Side-chain changes in a nanobody directed at a plasmid stabilization protein

The starting design is a nanobody (VHH) of 125 residues, modelled against a plasmid stabilization system protein from Candidatus Gottesmanbacteria, of which the sequence shown may be a single domain. All structures and effects described here come from computation rather than experiment. Residues are numbered sequentially along each chain, not by an antibody convention.

Target sequence: MFRIVLRNNAKKFLQKLSRDQYLRFSTALHKLSVDPTGGDVKKLRGDLPGAYRLRVGKWRVLFIRKDDERCIDIITIEKRGDIY

Starting design: DVQLVESGGGLVNPGGSLRLSCAASGRTFSVSPFGWFRQAPGKEREFVVAIDFVDNTHDAVSLEGRFTISRDNAKNTVYLQINSLRPEDTAVYYCASQKPFSVGPLDYEENYAYWGQGTLVTVSS

Co-folded model of the target and the binder:
Amino acid sequence: MFRIVLRNNAKKFLQKLSRDQYLRFSTALHKLSVDPTGGDVKKLRGDLPGAYRLRVGKWRVLFIRKDDERCIDIITIEKRGDIY
Amino acid sequence: DVQLVESGGGLVNPGGSLRLSCAASGRTFSVSPFGWFRQAPGKEREFVVAIDFVDNTHDAVSLEGRFTISRDNAKNTVYLQINSLRPEDTAVYYCASQKPFSVGPLDYEENYAYWGQGTLVTVSS
């Protein structure tokens, strides 16, 4: 199981959710921790090595996957279609 | 497969402060809810304060905000800060954890899967 680390912006997003959406994201993050390639996951292109996004409804979860540490670092959660 | 070990209990004067620590094992610390419970002599164990895996907190209203939970993900440690100590705070304090990614009520003892052995806090009269 990969260790999940929530960065401050991701944590703030999750703190504001309705209970239904909190459960939805909790389930999605749990599944990601078990299999980081499962779900709607794509590798991001750019300067940041190991960067991926997971789609959850109209949102995307941006994360770094550190295989050597077996760690997933959740950077932020944002609406799909947002630039950056 | 989570082990929890409390420390920091002891004898304290009324009006004083104390910080308890709960060291947790495993790789799921940062996504697990944690709670503190206490059991005074001859009483049922009661909820004190808890923190969910996104750091929202919930405390027992009857304790008047004297109890604050925090966590340090780098040290895999949960803390309980107890202020304005009273003789009625004398109890064994337990650290407990829910399964990773749990979203249920934080004050419901049945939702906690892992428990420490407890640490005794005695407030002199």

All three binding loops meet the target. CDR1 lies along the strands and the amino terminus, with Arg27 and Ser30 hydrogen-bonded to the target's backbone. CDR2 places Phe53, Val54, Asp55 and Asn56 against a largely helical surface that includes the target's Lys11, Leu14, Gln15 and Tyr22. From CDR3, Phe101 and Val103 cover the helical stretch between the target's Tyr22 and Ser33. Each step alters the best design so far, called the incumbent, and is judged against it. All changes are made in the binder.

Step 1. V54L lengthens a CDR2 valine that rests against the target's Leu14, Gln15 and Tyr22 and hydrogen-bonds to Gln15 through its backbone. The change is predicted to be strongly deleterious, and the complex can no longer be modelled reliably. Since leucine is also hydrophobic, the likely problem is shape: the site appears to suit a short, β-branched side chain.

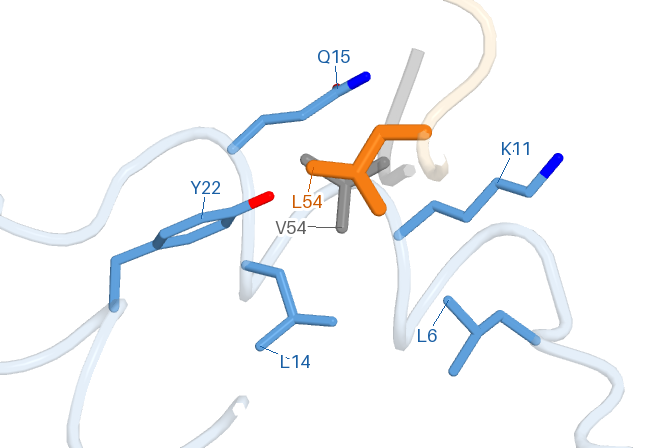
V54L beside the target's Lys11, Leu14, Gln15 and Tyr22, with the old side chain in gray, the new one in orange and target residues in blue. Only one of the repeated predictions is pictured each time, with dashes for its possible hydrogen bonds; only those that persist from model to model count as bonds in the text.

Step 2. V54Y/P105I puts an aromatic ring in the same site and replaces a CDR3 proline that has no lasting contact with the target. The pair is predicted to be strongly deleterious, with no dependable binding mode. Crowding at position 54 would agree with the previous step, although losing the proline may also disturb CDR3.

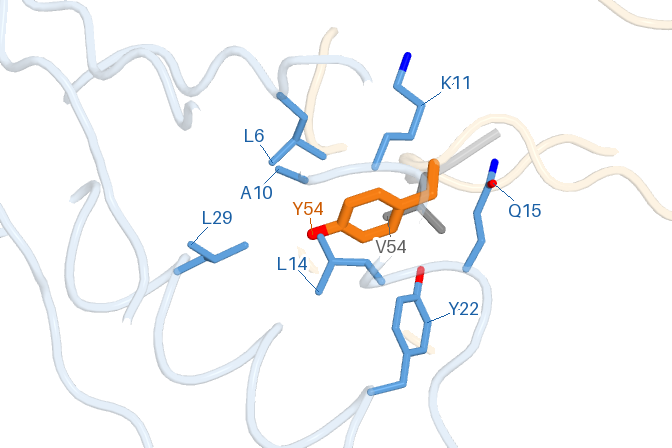
V54Y, laid onto the earlier design's pose, near the target's Lys11, Leu14, Gln15 and Tyr22.

Step 3. D52L/F101T/V103Y/P105Y alters CDR2 and CDR3 together. Asp52 only grazes the target's Tyr22, and Pro105 stays clear of the interface. Phe101 lies against the target's Met1, Leu29, His30 and Ser33, with a backbone hydrogen bond to Ser26, while Val103 covers Tyr22 and Leu23. A strongly deleterious effect is predicted, and the binder's placement becomes uncertain. Shrinking one hydrophobic contact while enlarging its neighbour may spoil the fit along the helix, but no single change can be blamed.

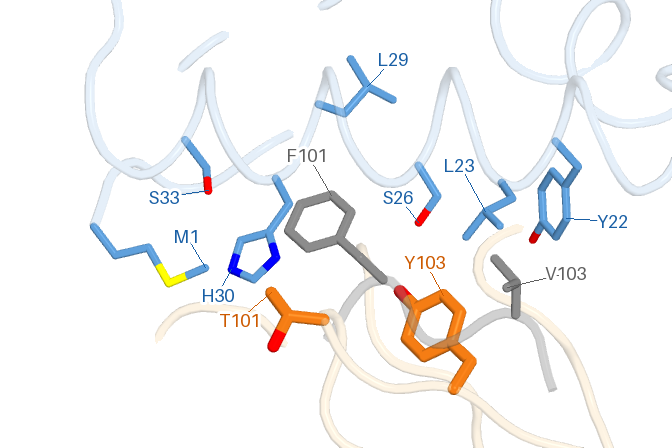
F101T and V103Y, laid onto the earlier design's pose, with the target's Tyr22, Leu23, Ser26, Leu29 and His30.

Step 4. F101M exchanges the ring that contacts the target's Met1, Leu29, His30 and Ser33 for a flexible hydrophobic chain. This is predicted to be deleterious. Met101 keeps Leu29, His30 and the backbone bond to Ser26, and reaches Ile4, but gives up Met1 and Ser33. Elsewhere, the binder's Val31 gains contact with Leu6 and Asp52 bonds to Tyr22, while Thr28 leaves Met1 and Ser30 loses its bond to the Ile4 backbone. The rigid ring may therefore help to hold CDR1 in register.

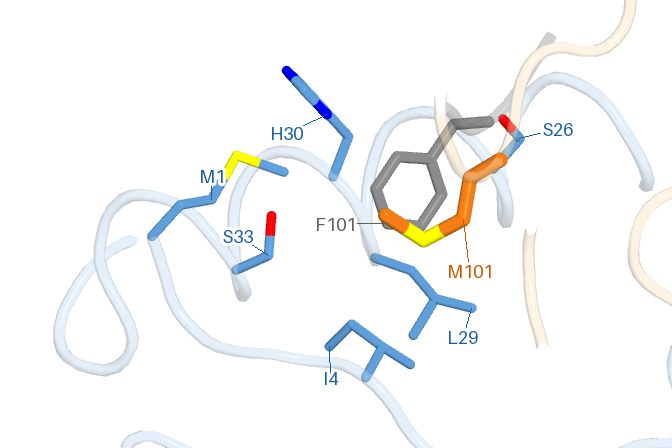
F101M among the target's Met1, Ile4, Ser26, Leu29, His30 and Ser33.

Step 5. F53W enlarges the CDR2 ring that sits against the target's Leu6, Tyr22 and Ser26. The change is predicted to be beneficial, and the variant becomes the incumbent. Trp53 retains those partners, extends to Leu14 and Leu29, and forms a hydrogen bond with Tyr22, although the binder's Phe101 loses touch with Met1. The indole probably fills this leucine-lined site more completely while supplying a polar group that phenylalanine lacks.

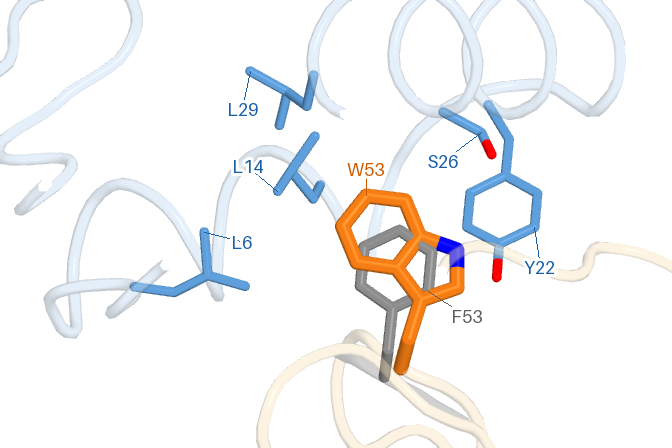
F53W with the target's Leu6, Leu14, Tyr22, Ser26 and Leu29.

Step 6. D55V/F101L removes an aspartate that forms a salt bridge with the target's Lys11, along with the ring against Leu29 and His30. The prediction is strongly deleterious, and no trustworthy complex emerges. Valine cannot pair with the lysine's charge and leucine lacks a flat aromatic face, so either loss could contribute.

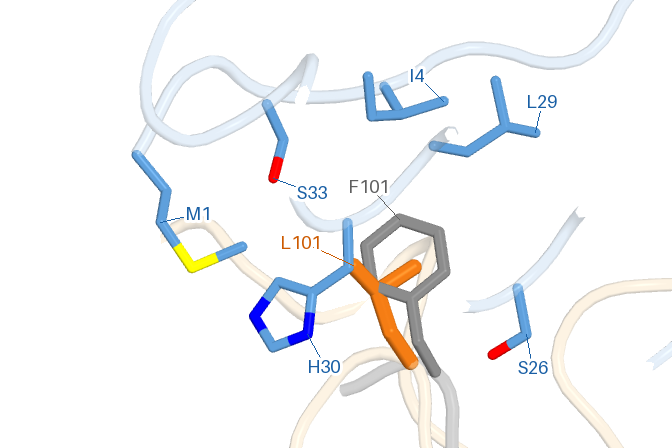
F101L, laid onto the earlier design's pose, near the target's Ile4, Ser26, Leu29 and His30.

Step 7. Y108R/E109P/E110S/A113P rewrites a later stretch of CDR3, where none of the replaced residues makes sustained contact with the target. The set is predicted to be beneficial and is carried forward in the new incumbent. The new residues also stay off the target, so contacts do not explain the gain. The prolines might stiffen the loop, or the shift toward positive charge might matter, but these possibilities are not separated.

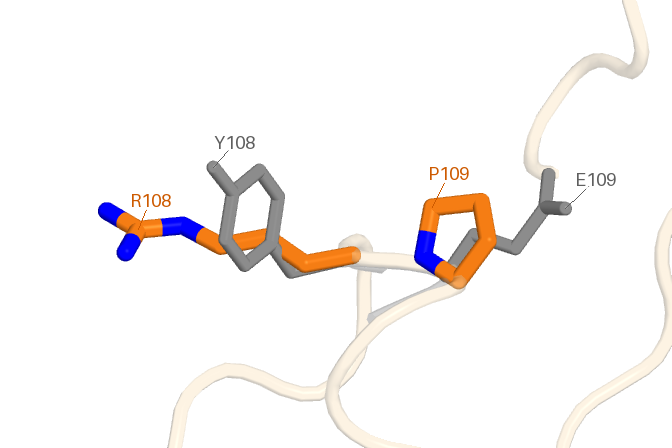
Y108R and E109P, with no target residue close enough to be drawn.

Step 8. R27G/T28S/V54G/V103Q touches all three loops. Arg27 hydrogen-bonds to the backbone of the target's Glu69 and Arg70, while lying near the like charge of Arg3. Thr28 contacts Met1, and Val54 sits against Leu14, Gln15 and Tyr22. Val103 covers Tyr22 and Leu23 and now also has a backbone bond to Arg19. Together the changes are predicted to be strongly deleterious, leaving the binding mode unresolved. Removing side-chain bonds and nonpolar surface in several places at once is a plausible cause.

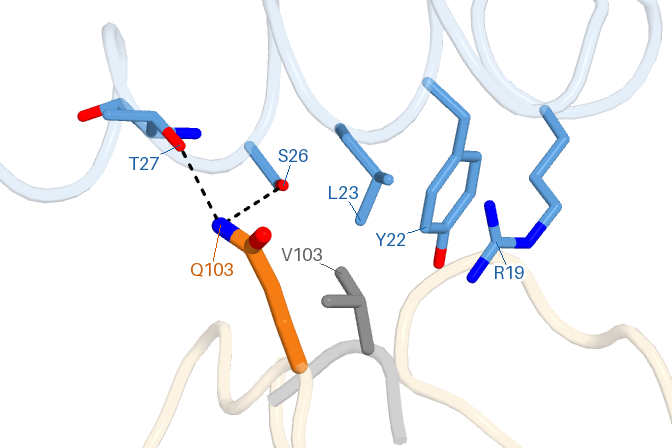
V103Q near the target's Arg19, Tyr22, Leu23 and Ser26.

Step 9. S102T/V103K replaces a serine that brushes the target's Tyr22 and the valine that covers Tyr22 and Leu23. This pair is predicted to be strongly deleterious. Lys103 still lies against both residues but lacks the backbone bond to Arg19, Thr102 makes no persistent contact, and the binder's Phe101 loses its backbone bond to Ser26. The loop seems to sit less well on the helix, though either change could be responsible.

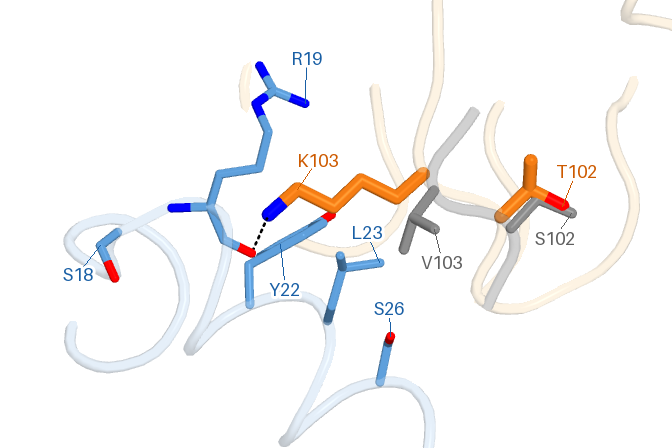
V103K and S102T beside the target's Arg19, Tyr22, Leu23 and Ser26.

Step 10. R27E/V103L reverses the charge of the arginine near the target's Arg3 and lengthens the valine on Tyr22 and Leu23. The predicted effect is strongly deleterious. Glu27 makes only glancing contact with Met1 and Arg3, and the bonds to the Glu69 and Arg70 backbone disappear. Leu103 adds contact with Ser26 but loses the bond to Arg19. Relieving an apparent charge repulsion and adding hydrophobic surface do not seem to compensate for the lost hydrogen bonds.

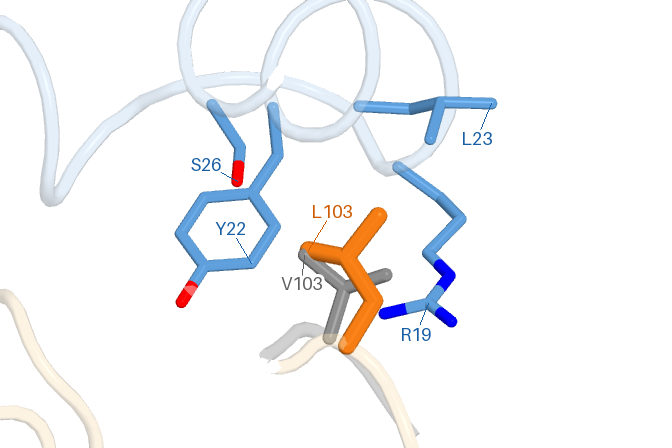
V103L against the target's Arg19, Tyr22, Leu23 and Ser26.

Step 11. D55N swaps the aspartate paired with the target's Lys11 for an amide of almost the same size. The change is predicted to be strongly deleterious. Asn55 still touches Lys11, but the salt bridge is gone. Because this is a single change that preserves shape, it points to the negative charge as the important property.

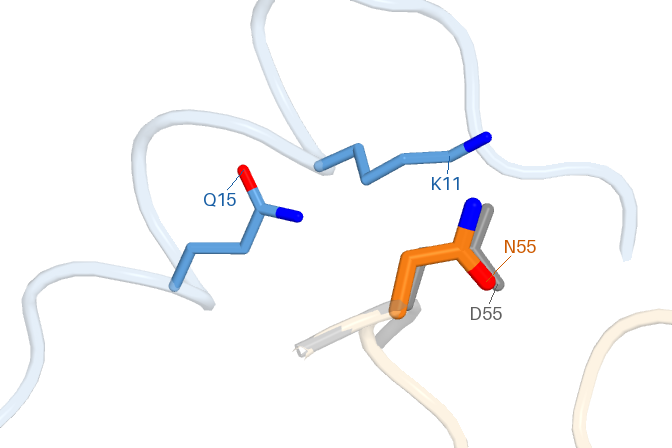
D55N beside the target's Lys11 and Gln15.

Step 12. R27K/S30P/D52K/P100T replaces the arginine bonded to the backbone of the target's Glu69 and Arg70 and the serine bonded to that of Ile4. It also alters Asp52, at the edge of Tyr22, and Pro100, which now touches Met1. The combination is predicted to be strongly deleterious and yields no credible docked structure. Lysine lacks arginine's broad hydrogen-bonding group and proline cannot donate a hydrogen bond, so CDR1 may lose its hold, although the other changes may share the blame.

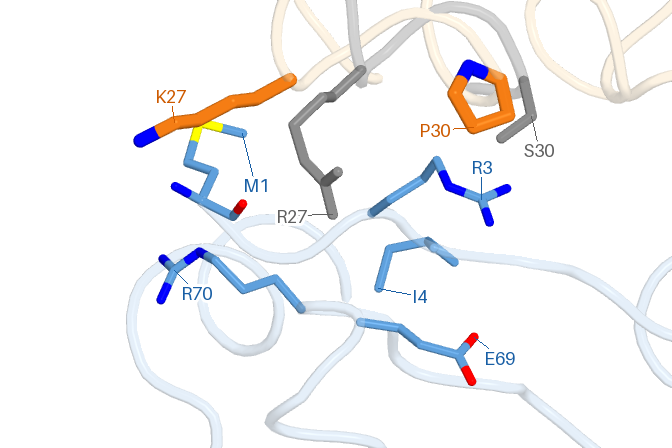
R27K and S30P near the target's Met1, Arg3, Ile4, Glu69 and Arg70.

Step 13. N56S shortens an asparagine that rests on the target's Gln15 and, in the incumbent, hydrogen-bonds to its backbone. The change is predicted to be neutral, and the incumbent keeps Asn56. Ser56 retains only a faint contact with Gln15, which suggests that the asparagine's bond contributes little overall.

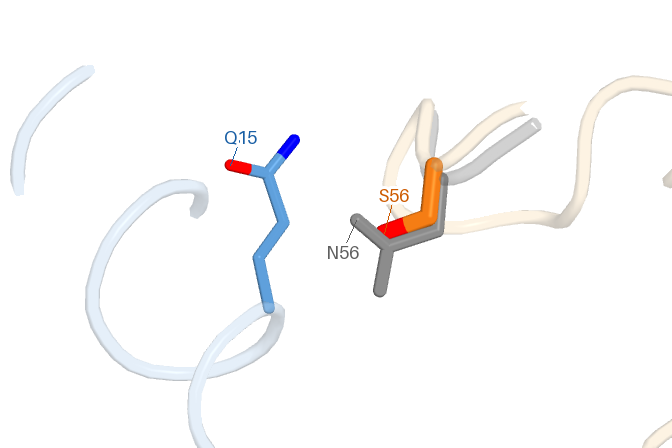
N56S next to the target's Gln15.

Step 14. F101P replaces the phenylalanine that now contacts the target's Ile4, Leu29 and His30 and bonds through its backbone to Ser26. A strongly deleterious outcome is predicted, with no well-defined complex. Proline removes the aromatic surface and also constrains the main chain, and both probably work against the fit.

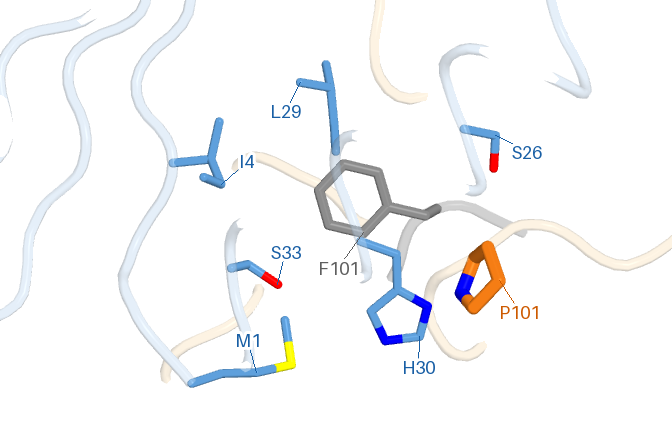
F101P, laid onto the earlier design's pose, near the target's Ile4, Ser26, Leu29 and His30.

Step 15. F101Y adds a hydroxyl to the same ring, beside the target's Ile4, Leu29 and His30. This too is predicted to be strongly deleterious. Tyr101 keeps Leu29 and His30 but loses Ile4 and the backbone bond to Ser26, which instead bonds to the binder's Trp53. Aromatic character alone appears insufficient, perhaps because the site has no room or polar partner for the hydroxyl.

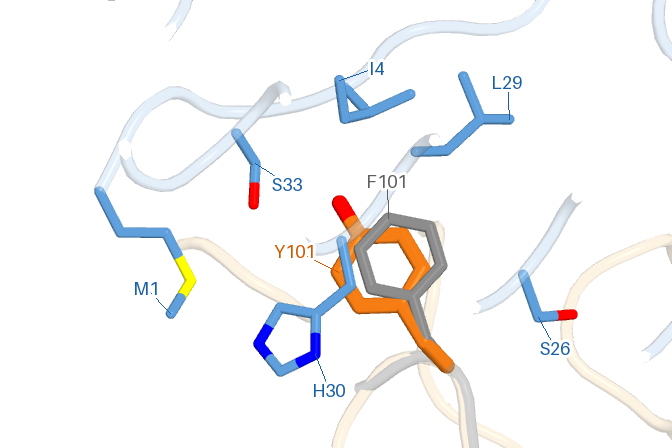
F101Y among the target's Ile4, Ser26, Leu29 and His30.

Step 16. D52G/D55L removes two CDR2 aspartates, the first marginally in contact with the target's Tyr22 and the second paired with Lys11. The changes are predicted to be strongly deleterious, and the binder cannot be placed with any certainty. Loss of the salt bridge could suffice, given step 11, though glycine may also loosen the loop.

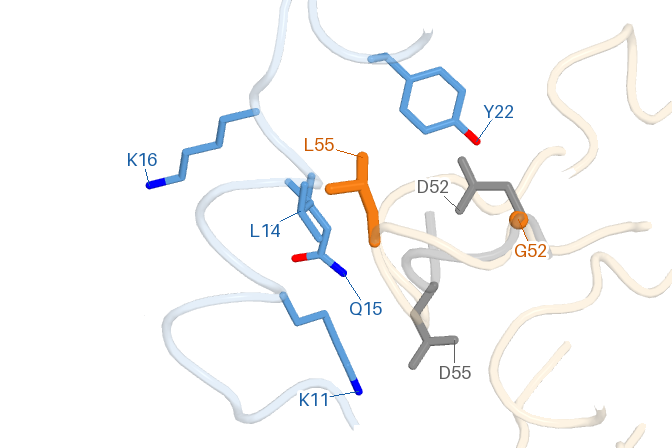
D55L and D52G, laid onto the earlier design's pose, with the target's Lys11, Leu14, Gln15 and Tyr22.

Step 17. F34M/G104A alters a CDR1 phenylalanine and a CDR3 glycine, neither in regular contact with the target. The pair is predicted to be beneficial and passes into the new incumbent. Met34 and Ala104 make no lasting contact either, so any explanation is indirect. Alanine may restrain the loop next to Val103, or methionine may adjust the binder's internal packing.

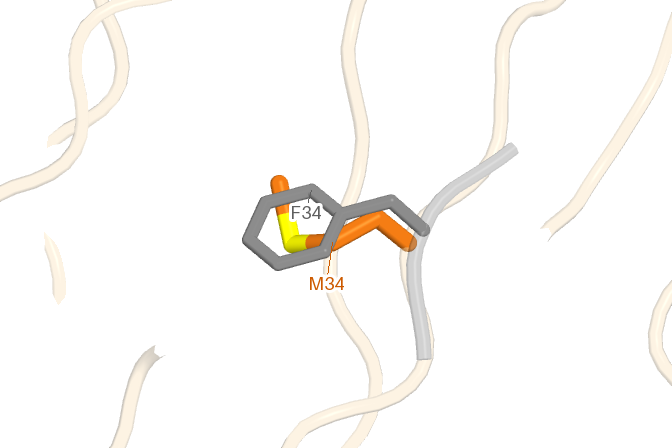
F34M, with no target residue near enough to be drawn.

Step 18. R27N/V31Y/D55L/P100L replaces the arginine bonded to the backbone of the target's Glu69 and Arg70, the valine on Ile4, the aspartate paired with Lys11 and the proline on Met1. The set is predicted to be strongly deleterious, and no reliable arrangement is found. The salt bridge is again sacrificed, and the bulkier side chains may crowd the target's amino-terminal segment, but the effects cannot be told apart.

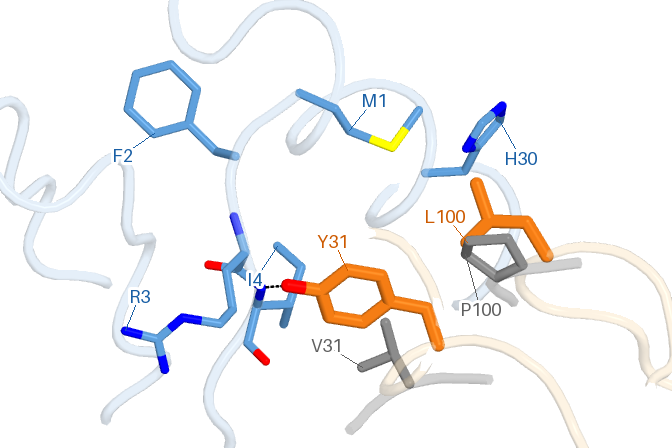
V31Y and P100L near the target's Met1, Arg3, Ile4 and His30.

The best design overall is the incumbent from step 17, which carries F34M/F53W/G104A/Y108R/E109P/E110S/A113P. It is predicted to be a large improvement on the start, and its interface is modelled with confidence. Of the changed residues, only Trp53 makes sustained contact with the target, where it now also reaches Phe25.

Final design: DVQLVESGGGLVNPGGSLRLSCAASGRTFSVSPMGWFRQAPGKEREFVVAIDWVDNTHDAVSLEGRFTISRDNAKNTVYLQINSLRPEDTAVYYCASQKPFSVAPLDRPSNYPYWGQGTLVTVSS

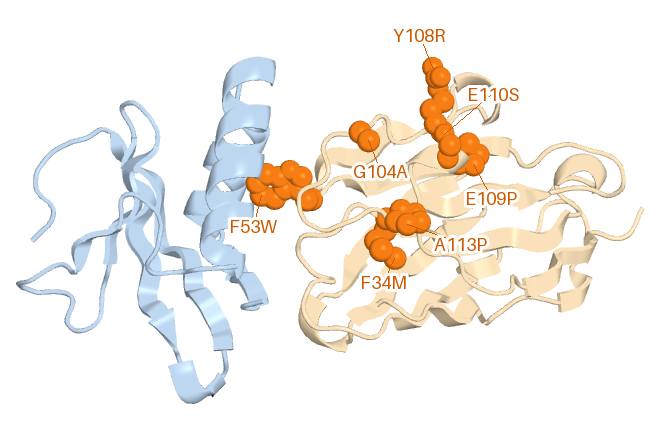
The whole final complex, with the target in pale blue, the binder in pale orange and the side chains that differ from the start as orange spheres.

Against this target, the predictions favor an interface built on CDR2 and the first part of CDR3. Binder position 53 is best served by tryptophan, which spans the target's Leu6, Leu14, Phe25 and Leu29 and hydrogen-bonds to Tyr22. Position 54 favors compact valine, position 55 a negative charge facing Lys11, and position 101 phenylalanine against Leu29 and His30, with its backbone bonded to Ser26. Valine at 103 and the bonds from Arg27 and Ser30 to the target's backbone also appear worth keeping, although these were only altered in combination. Position 56 tolerates serine, and residues that do not touch the target offer room for indirect gains. The predictions argue against enlarging Val54, neutralizing Asp55, or replacing Phe101, even with side chains as similar as methionine or tyrosine.